Target, a bacterial CoA-binding domain-containing protein: MNKKTVIIGATTNPSRYAYFAADRLTNAGHEIVPVGIKKGEVFGEQILDIRKSPKVDNVDTVTLYLGARHQPEYYDYLLSLNPKRIIFNPGTENPELVNLAKEKGIETEYACTLVMLGSGVY

Starting antibody Fv: VH: QVQLVQSGAEVKKPGASVKVSCKASGYTFTNFMLHWVRQAPGQGLEWMGYIEPLEDDTKYAQNFQDRVTMTRDTSISTAYMELSRLRSDDTAVYYCARQDLLTSKSGLEYWGQGTTVTVSS VL: DIVMSQSPSSLSASVGDRVTITCKSSQSRGDSRIRLLLFAWYQQKPGKSPKLLIYYGSKLESGVPDRFSGSGSGTDFTLTISSLQPEDFATYYCQQGFDIMTFGQGTKLEIK

Computed backbone of the complex, before any changes:
């Protein structure tokens, strides 16, 4: 039941939701690809620099921890990942990106990844 | 113990501005979003917006977009909501409330005591 | 915009009665199990701040008596009080969303 997940806004700060998401996704048996502007390693995976548009194949889910006003400069990159779905975590909801994703046939959810994992609906 | 303590009651004239403060304690202020919700006398709850205090990221309800400003001072763990160009129908109790997504709850668990703002001629 | 239709707007009941309050959401997109997780219920007594009762649509907040329960399917979400107590006379609100929040208009529950 691996849903390969790109974590946008990944961080090594253990007080942030993106850090807990990386932990819980790993514990649930999902392959993670952390991506962001911060440096470091989370649960055995190096954080890839989003500014370099790192290529990731076979993406099931993009989970966003990047605030809505920071998303526009990355629309092309996020859509290029071609995920089955994008999860907009709290603080990241963005109708413009939702519309762009729909045009490409990408599913979107306004949800919380931690809540979805804890409730068995991920 | 999580507490949200708001500033005291205000009486204002139409056309003025009001700035309500919400001082947080008992948790790391920058790790949680704060929402502002108001309630006019005899009326329901109306969401006004939120602030994410680490990144200073805000979102406002459409009805308030051009009149509200939400700010914070992280050095004193305090959020502020300023509403300008007050009208008599802005008379309400104004609440701040913390959203606790770290424990994966969907609701607003912690609320300030409310600040009564009265706008009258 | 999401619209929450809460019913009834007011209700008279006696101690010991079973009471049901319903919210309907205009938002029907996505997985219905995920939509349920966005829901909360609040109790508010006059002069007091709202008190969270139910989160994830069905989970009891700590300290809330087990006579309160929440459920939902599709776009319909329900708060039930199985045996009404004197302290339960209050106004009840549903709420949807994590970020942008939408409240129902409220249900005033009065003693008969």

Binder residues carry H: (heavy) or L: (light) and are numbered sequentially along each chain; unprefixed residues are the target's. Every structure here was predicted and every binding outcome inferred from those models, with nothing measured.

The site ran from a basic and aromatic patch (R16, Y17, F20, R24), past R69 and the P90–E93 loop, to E109 and a largely nonpolar stretch from A111 to S119. The starting Fv was the first incumbent, the best design so far, on which each step's swaps were made.

## Step 1: H:N31K

H:N31, in CDR-H1, grazed S15 and Y17. In predicted binding, the lysine variant was severely impaired. It could not be placed reliably, so no contacts explained the loss.

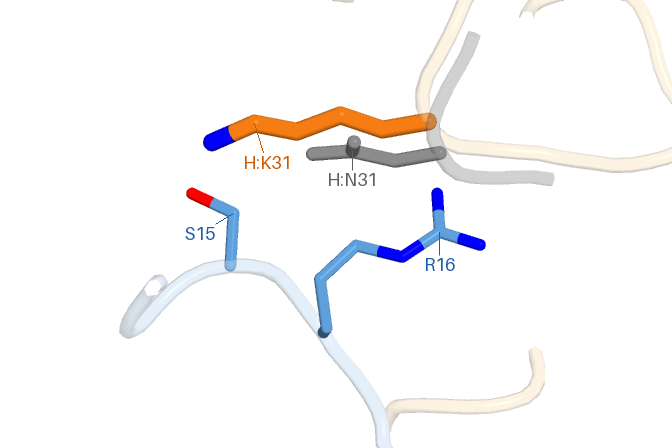
H:N31K overlaid on the incumbent's pose near S15 and R16, with the old side chain gray, the new one orange and target residues blue. Each close-up shows one of several predicted models, with close polar atoms joined by dashes; the text counts only contacts that most of the models share.

## Step 2: H:E52M

H:E52, in CDR-H2, formed a salt bridge with R16. The variant's modelled affinity was lower than the incumbent's. Its pose was uncertain; the charge pair may have mattered in this background.

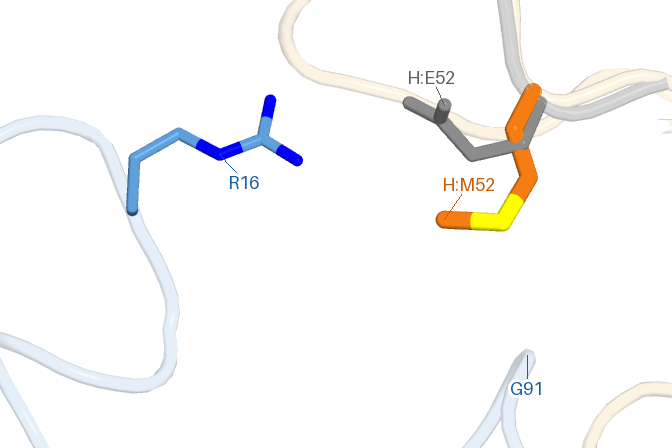
H:E52M overlaid on the incumbent's pose, with R16 and G91.

## Step 3: H:L54W + H:L101I + L:L38E

H:L54 (CDR-H2) lay against R16, and L:L38 (CDR-L1) brushed Y110. H:L101 (CDR-H3) contacted Y17 and P90, its backbone hydrogen-bonding to Y17. For this binder, the trio was predicted to hinder binding greatly. No dependable complex emerged, and no single swap could be blamed.

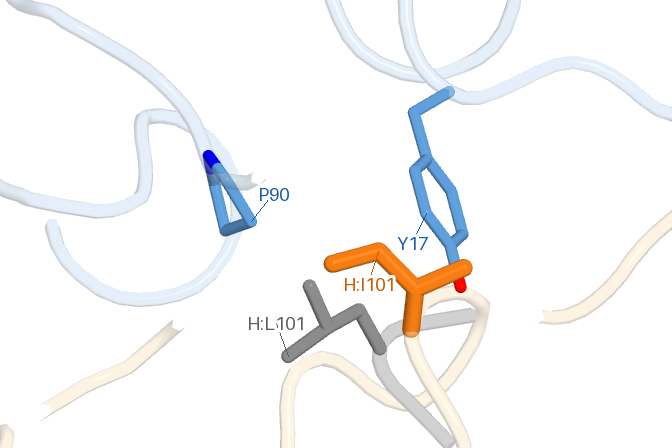
H:L101I overlaid on the incumbent's pose, with Y17 and P90.

## Step 4: L:G30D

L:G30, in CDR-L1, just reached E109. Swapping in aspartate left a much weaker predicted binder. Repulsion from E109 or lost glycine flexibility was plausible, but there was no reliable pose to check.

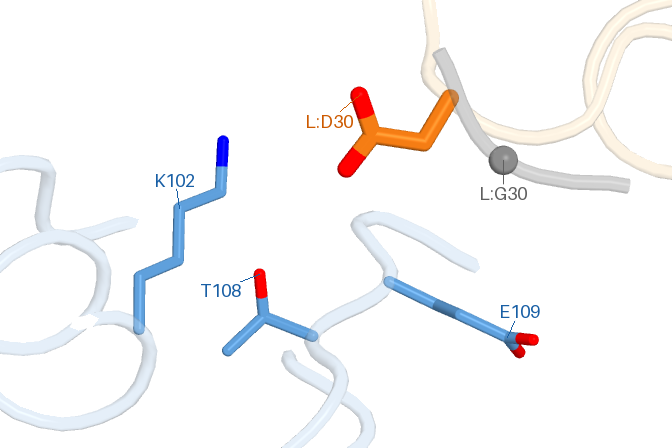
L:G30D with K102, T108 and E109.

## Step 5: H:D100F

H:D100, in CDR-H3, had only marginal contact with Y17. If tested, the variant would be expected to trail the incumbent. Its placement was unresolved; a bulky ring may have disturbed the loop.

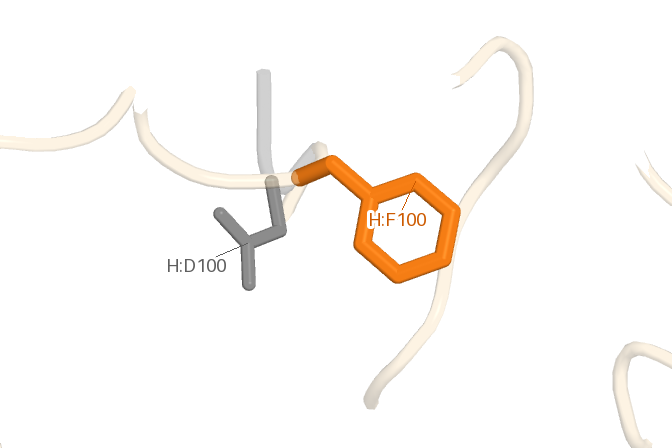
H:D100F overlaid on the incumbent's pose, with no target residue near enough to draw.

## Step 6: H:L54I + H:S104R + L:F98L

H:L54 rested on R16, H:S104 (CDR-H3) on V115, and L:F98 (CDR-L3) on P90, A111 and C112. Computed binding was badly impaired. No trustworthy pose resulted. Arginine near R24 or loss of the aromatic ring could have contributed, but neither was isolated.

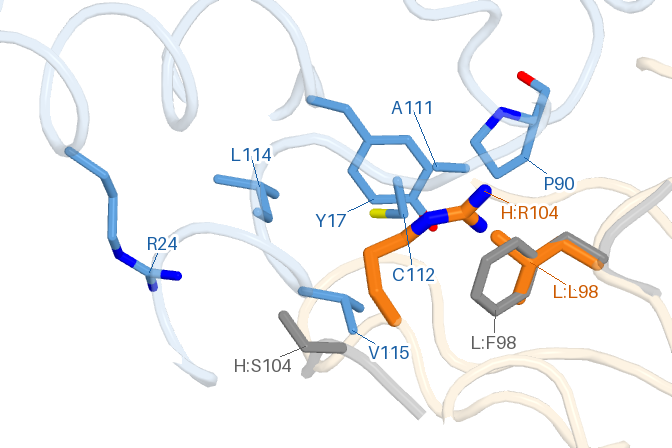
L:F98L and H:S104R overlaid on the incumbent's pose, with R24, P90, A111, C112 and V115.

## Step 7: L:D99S

L:D99, in CDR-L3, pressed against the P90–E93 loop and hydrogen-bonded to its backbone, with its carboxylate close to that of E93. The variant's predicted affinity was higher, and it became the incumbent.

Serine stayed against P90 and hydrogen-bonded to E93. H:Y50 gained contact with G91 and a hydrogen bond to E93, while L:F98 lost its packing with P90. Replacing a repelling charge with a small hydroxyl probably outweighed the lost backbone bonds.

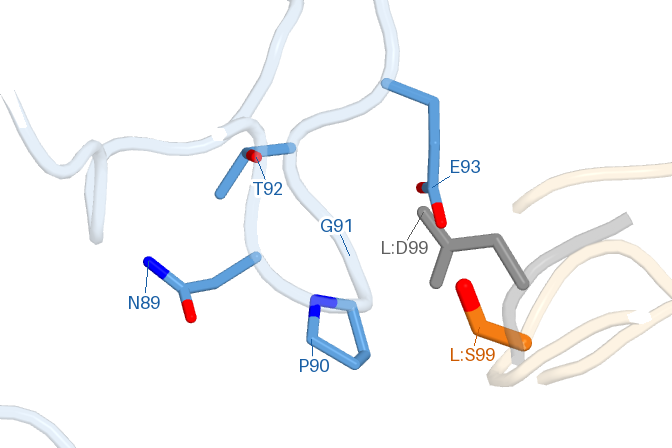
L:D99S with P90, G91, T92 and E93.

## Step 8: H:N31K

In the new incumbent, H:N31 still skimmed S15 and Y17. For this binder, lysine was computed to be about neutral and was not kept. It leaned on S15 and made a backbone hydrogen bond to Y17. The contrast with step 1 suggested that L:D99S had made the interface more tolerant.

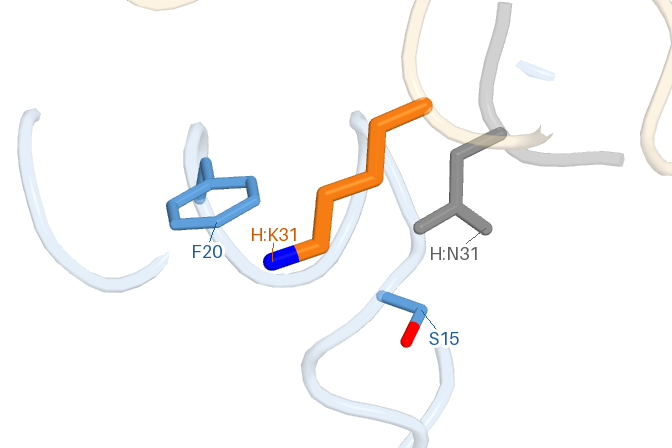
H:N31K with S15 and F20.

## Step 9: H:L102F

H:L102, in CDR-H3, sat against Y17 and F20. Swapping in phenylalanine left an about equally good predicted binder, so leucine stayed. The ring kept both contacts and reached R16, but leucine apparently covered this aromatic patch well enough.

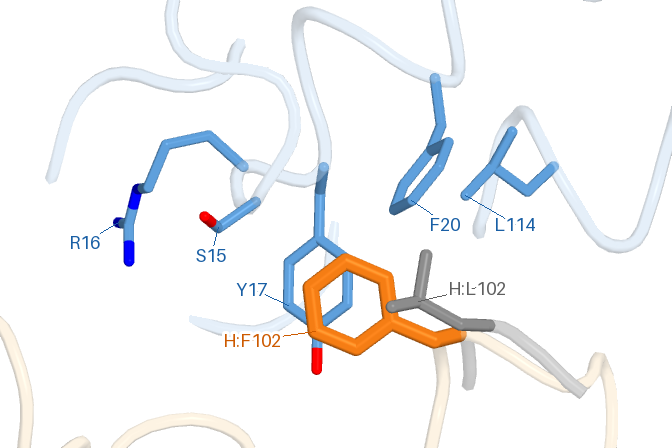
H:L102F with R16, Y17 and F20.

## Step 10: L:F98R

L:F98 now covered A111, C112 and V115. In a test, the arginine variant would be expected to fall far behind the incumbent. It found no convincing pose, probably because a charge was costly to bury against this nonpolar surface.

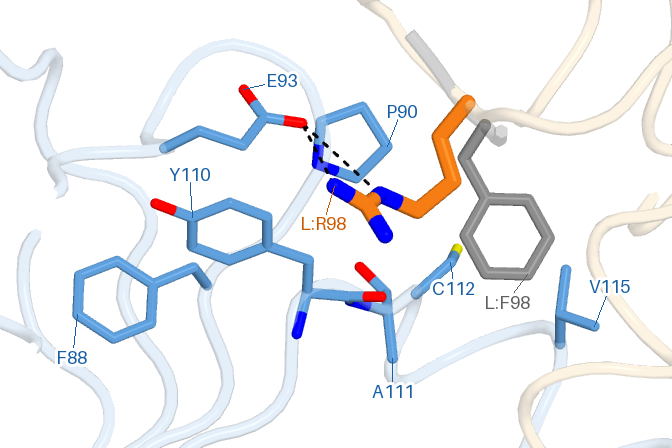
L:F98R with P90, A111, C112 and V115.

## Step 11: H:E52M

H:E52 still paired with R16, now in a binder carrying L:D99S. Modelled binding was improved, and the variant became the incumbent.

Methionine gave up the salt bridge and lightly met P90 and G91, while the H:L102 backbone gained a hydrogen bond to R24. A nonpolar side chain may have suited that loop only once L:S99 had altered the fit there, which would account for the reversal from step 2.

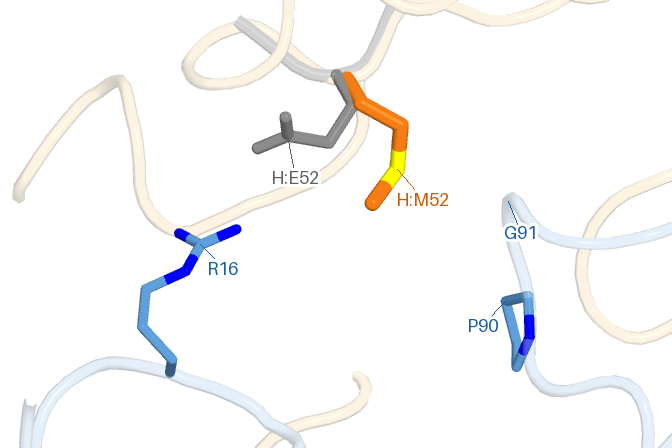
H:E52M with R16, P90 and G91.

## Step 12: H:N31G

H:N31 now hydrogen-bonded to Y17 through its backbone. Predicted affinity with glycine was about the same, and the incumbent stood. The bond survived, as it needed no side chain.

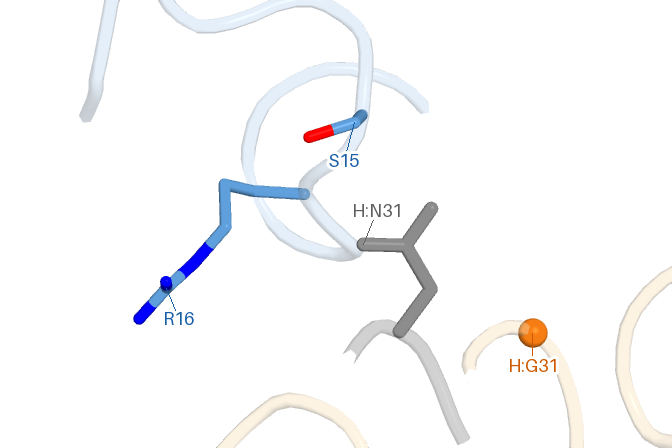
H:N31G with S15 and R16.

## Step 13: H:F32Y

H:F32, in CDR-H1, lay at the edge of Y17. The swap was modelled as roughly binding-neutral and was dropped. Tyrosine stayed equally peripheral, its hydroxyl finding no target partner.

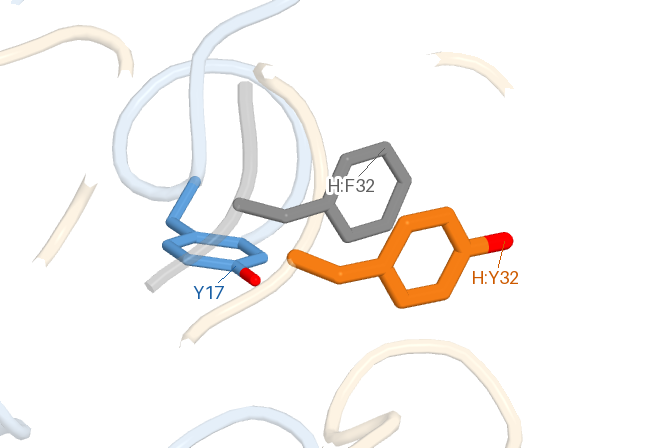
H:F32Y with Y17.

## Step 14: L:Y56R

L:Y56, in CDR-L2, rested on V115. Arginine left the binder about as strong in the prediction and was not retained. It kept the V115 contact and hydrogen-bonded to S119, a gain perhaps offset by the cost of ordering a flexible side chain.

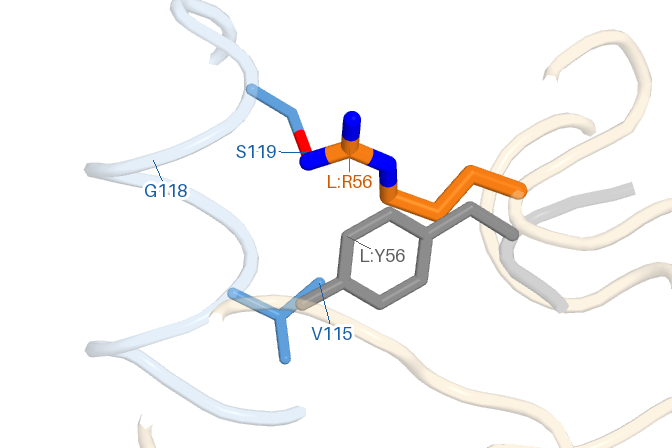
L:Y56R with V115, G118 and S119.

## Step 15: H:S104G

H:S104 made glancing contacts with R24, L114 and V115. If tested, the variant would be expected to come out level with the incumbent, which stayed. Glycine only grazed V115, suggesting that the serine hydroxyl contributed little here.

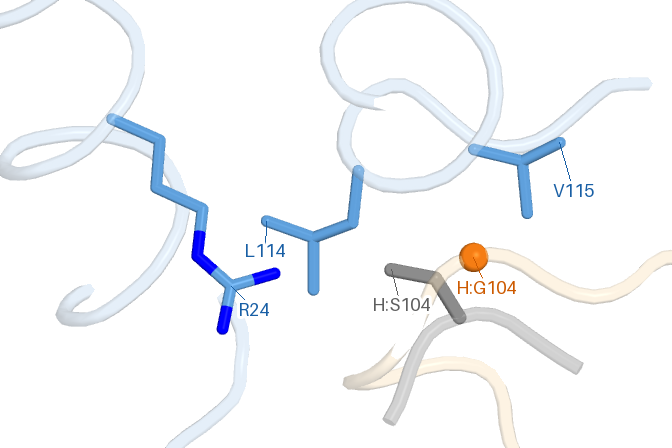
H:S104G with R24, L114 and V115.

## Step 16: H:S104D

The same lightly engaged serine was swapped for aspartate. Predicted binding was impaired. A salt bridge with R24 formed, but it may not have repaid stripping water from a carboxylate beside L114 and V115.

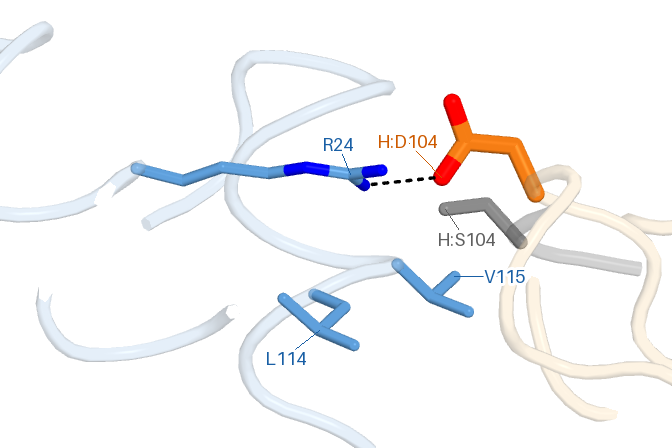
H:S104D with R24, L114 and V115.

## Step 17: H:L102I + L:D31S + L:Y56W

H:L102 contacted Y17 and F20, with a backbone hydrogen bond to R24. The backbone of L:D31 (CDR-L1) bonded to E109, and L:Y56 lay on V115. The variant's computed affinity was higher, making it the incumbent.

H:I102 kept leucine's contacts, L:S31 added a side-chain hydrogen bond to E109, and L:W56 spread across V115, G118 and S119. H:S104 gained a bond to the L114 backbone, while L:R33 lost its packing with V121 and approached the like charges of K3 and R85. Removing an acid beside E109 and covering more helix were both plausible benefits, but no swap was tried alone.

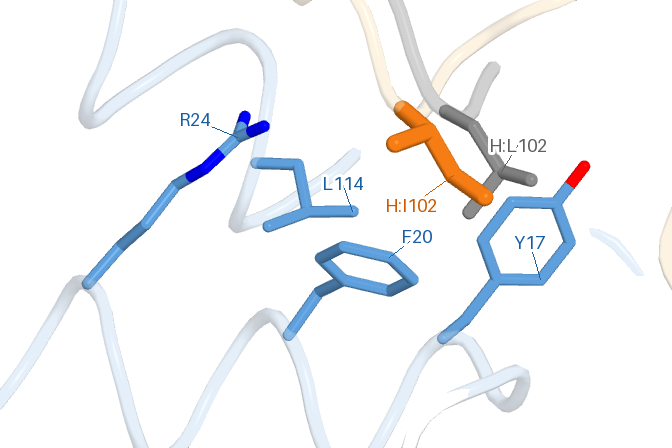
H:L102I with Y17, F20, R24 and L114.

## The resulting design

The best design carried H:E52M + H:L102I + L:D31S + L:Y56W + L:D99S and was predicted to bind far better than the start, in a confidently modelled complex.

Its sequence: VH: QVQLVQSGAEVKKPGASVKVSCKASGYTFTNFMLHWVRQAPGQGLEWMGYIMPLEDDTKYAQNFQDRVTMTRDTSISTAYMELSRLRSDDTAVYYCARQDLITSKSGLEYWGQGTTVTVSS VL: DIVMSQSPSSLSASVGDRVTITCKSSQSRGSSRIRLLLFAWYQQKPGKSPKLLIYWGSKLESGVPDRFSGSGSGTDFTLTISSLQPEDFATYYCQQGFSIMTFGQGTKLEIK

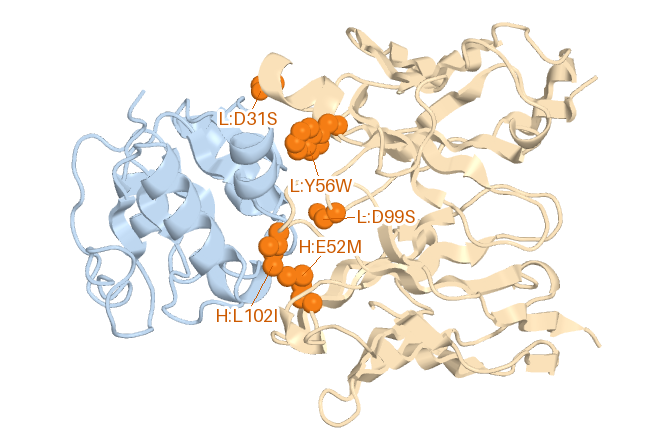
The whole final complex, with the target pale blue, the binder pale orange and side chains that differ from the start as orange spheres.

## What the predictions favored

The models favored small, neutral hydrogen-bonding side chains opposite the target's acids: L:S99 at E93 and, less certainly, L:S31 at E109. Nonpolar side chains carried much of the remaining interface. L:F98 and L:W56 covered the A111–S119 stretch, H:L101 and H:I102 met Y17 and its neighbors, and H:M52 lay on G91, though methionine helped only with L:S99 present. H:Y50 bonded to E93, and H:E55 and H:D57 paired with R16 and R69, but these positions were never varied.

In the later backgrounds, H:31 and H:32 tolerated the swaps tried, and H:104 did best small and uncharged. The predictions argued against arginine at L:98 and aspartate at L:99 or H:104, and, at least in the starting background, against aspartate at L:30 and phenylalanine at H:100. Overall, they favored keeping acids away from E93 and E109, and charge off the nonpolar patch around C112.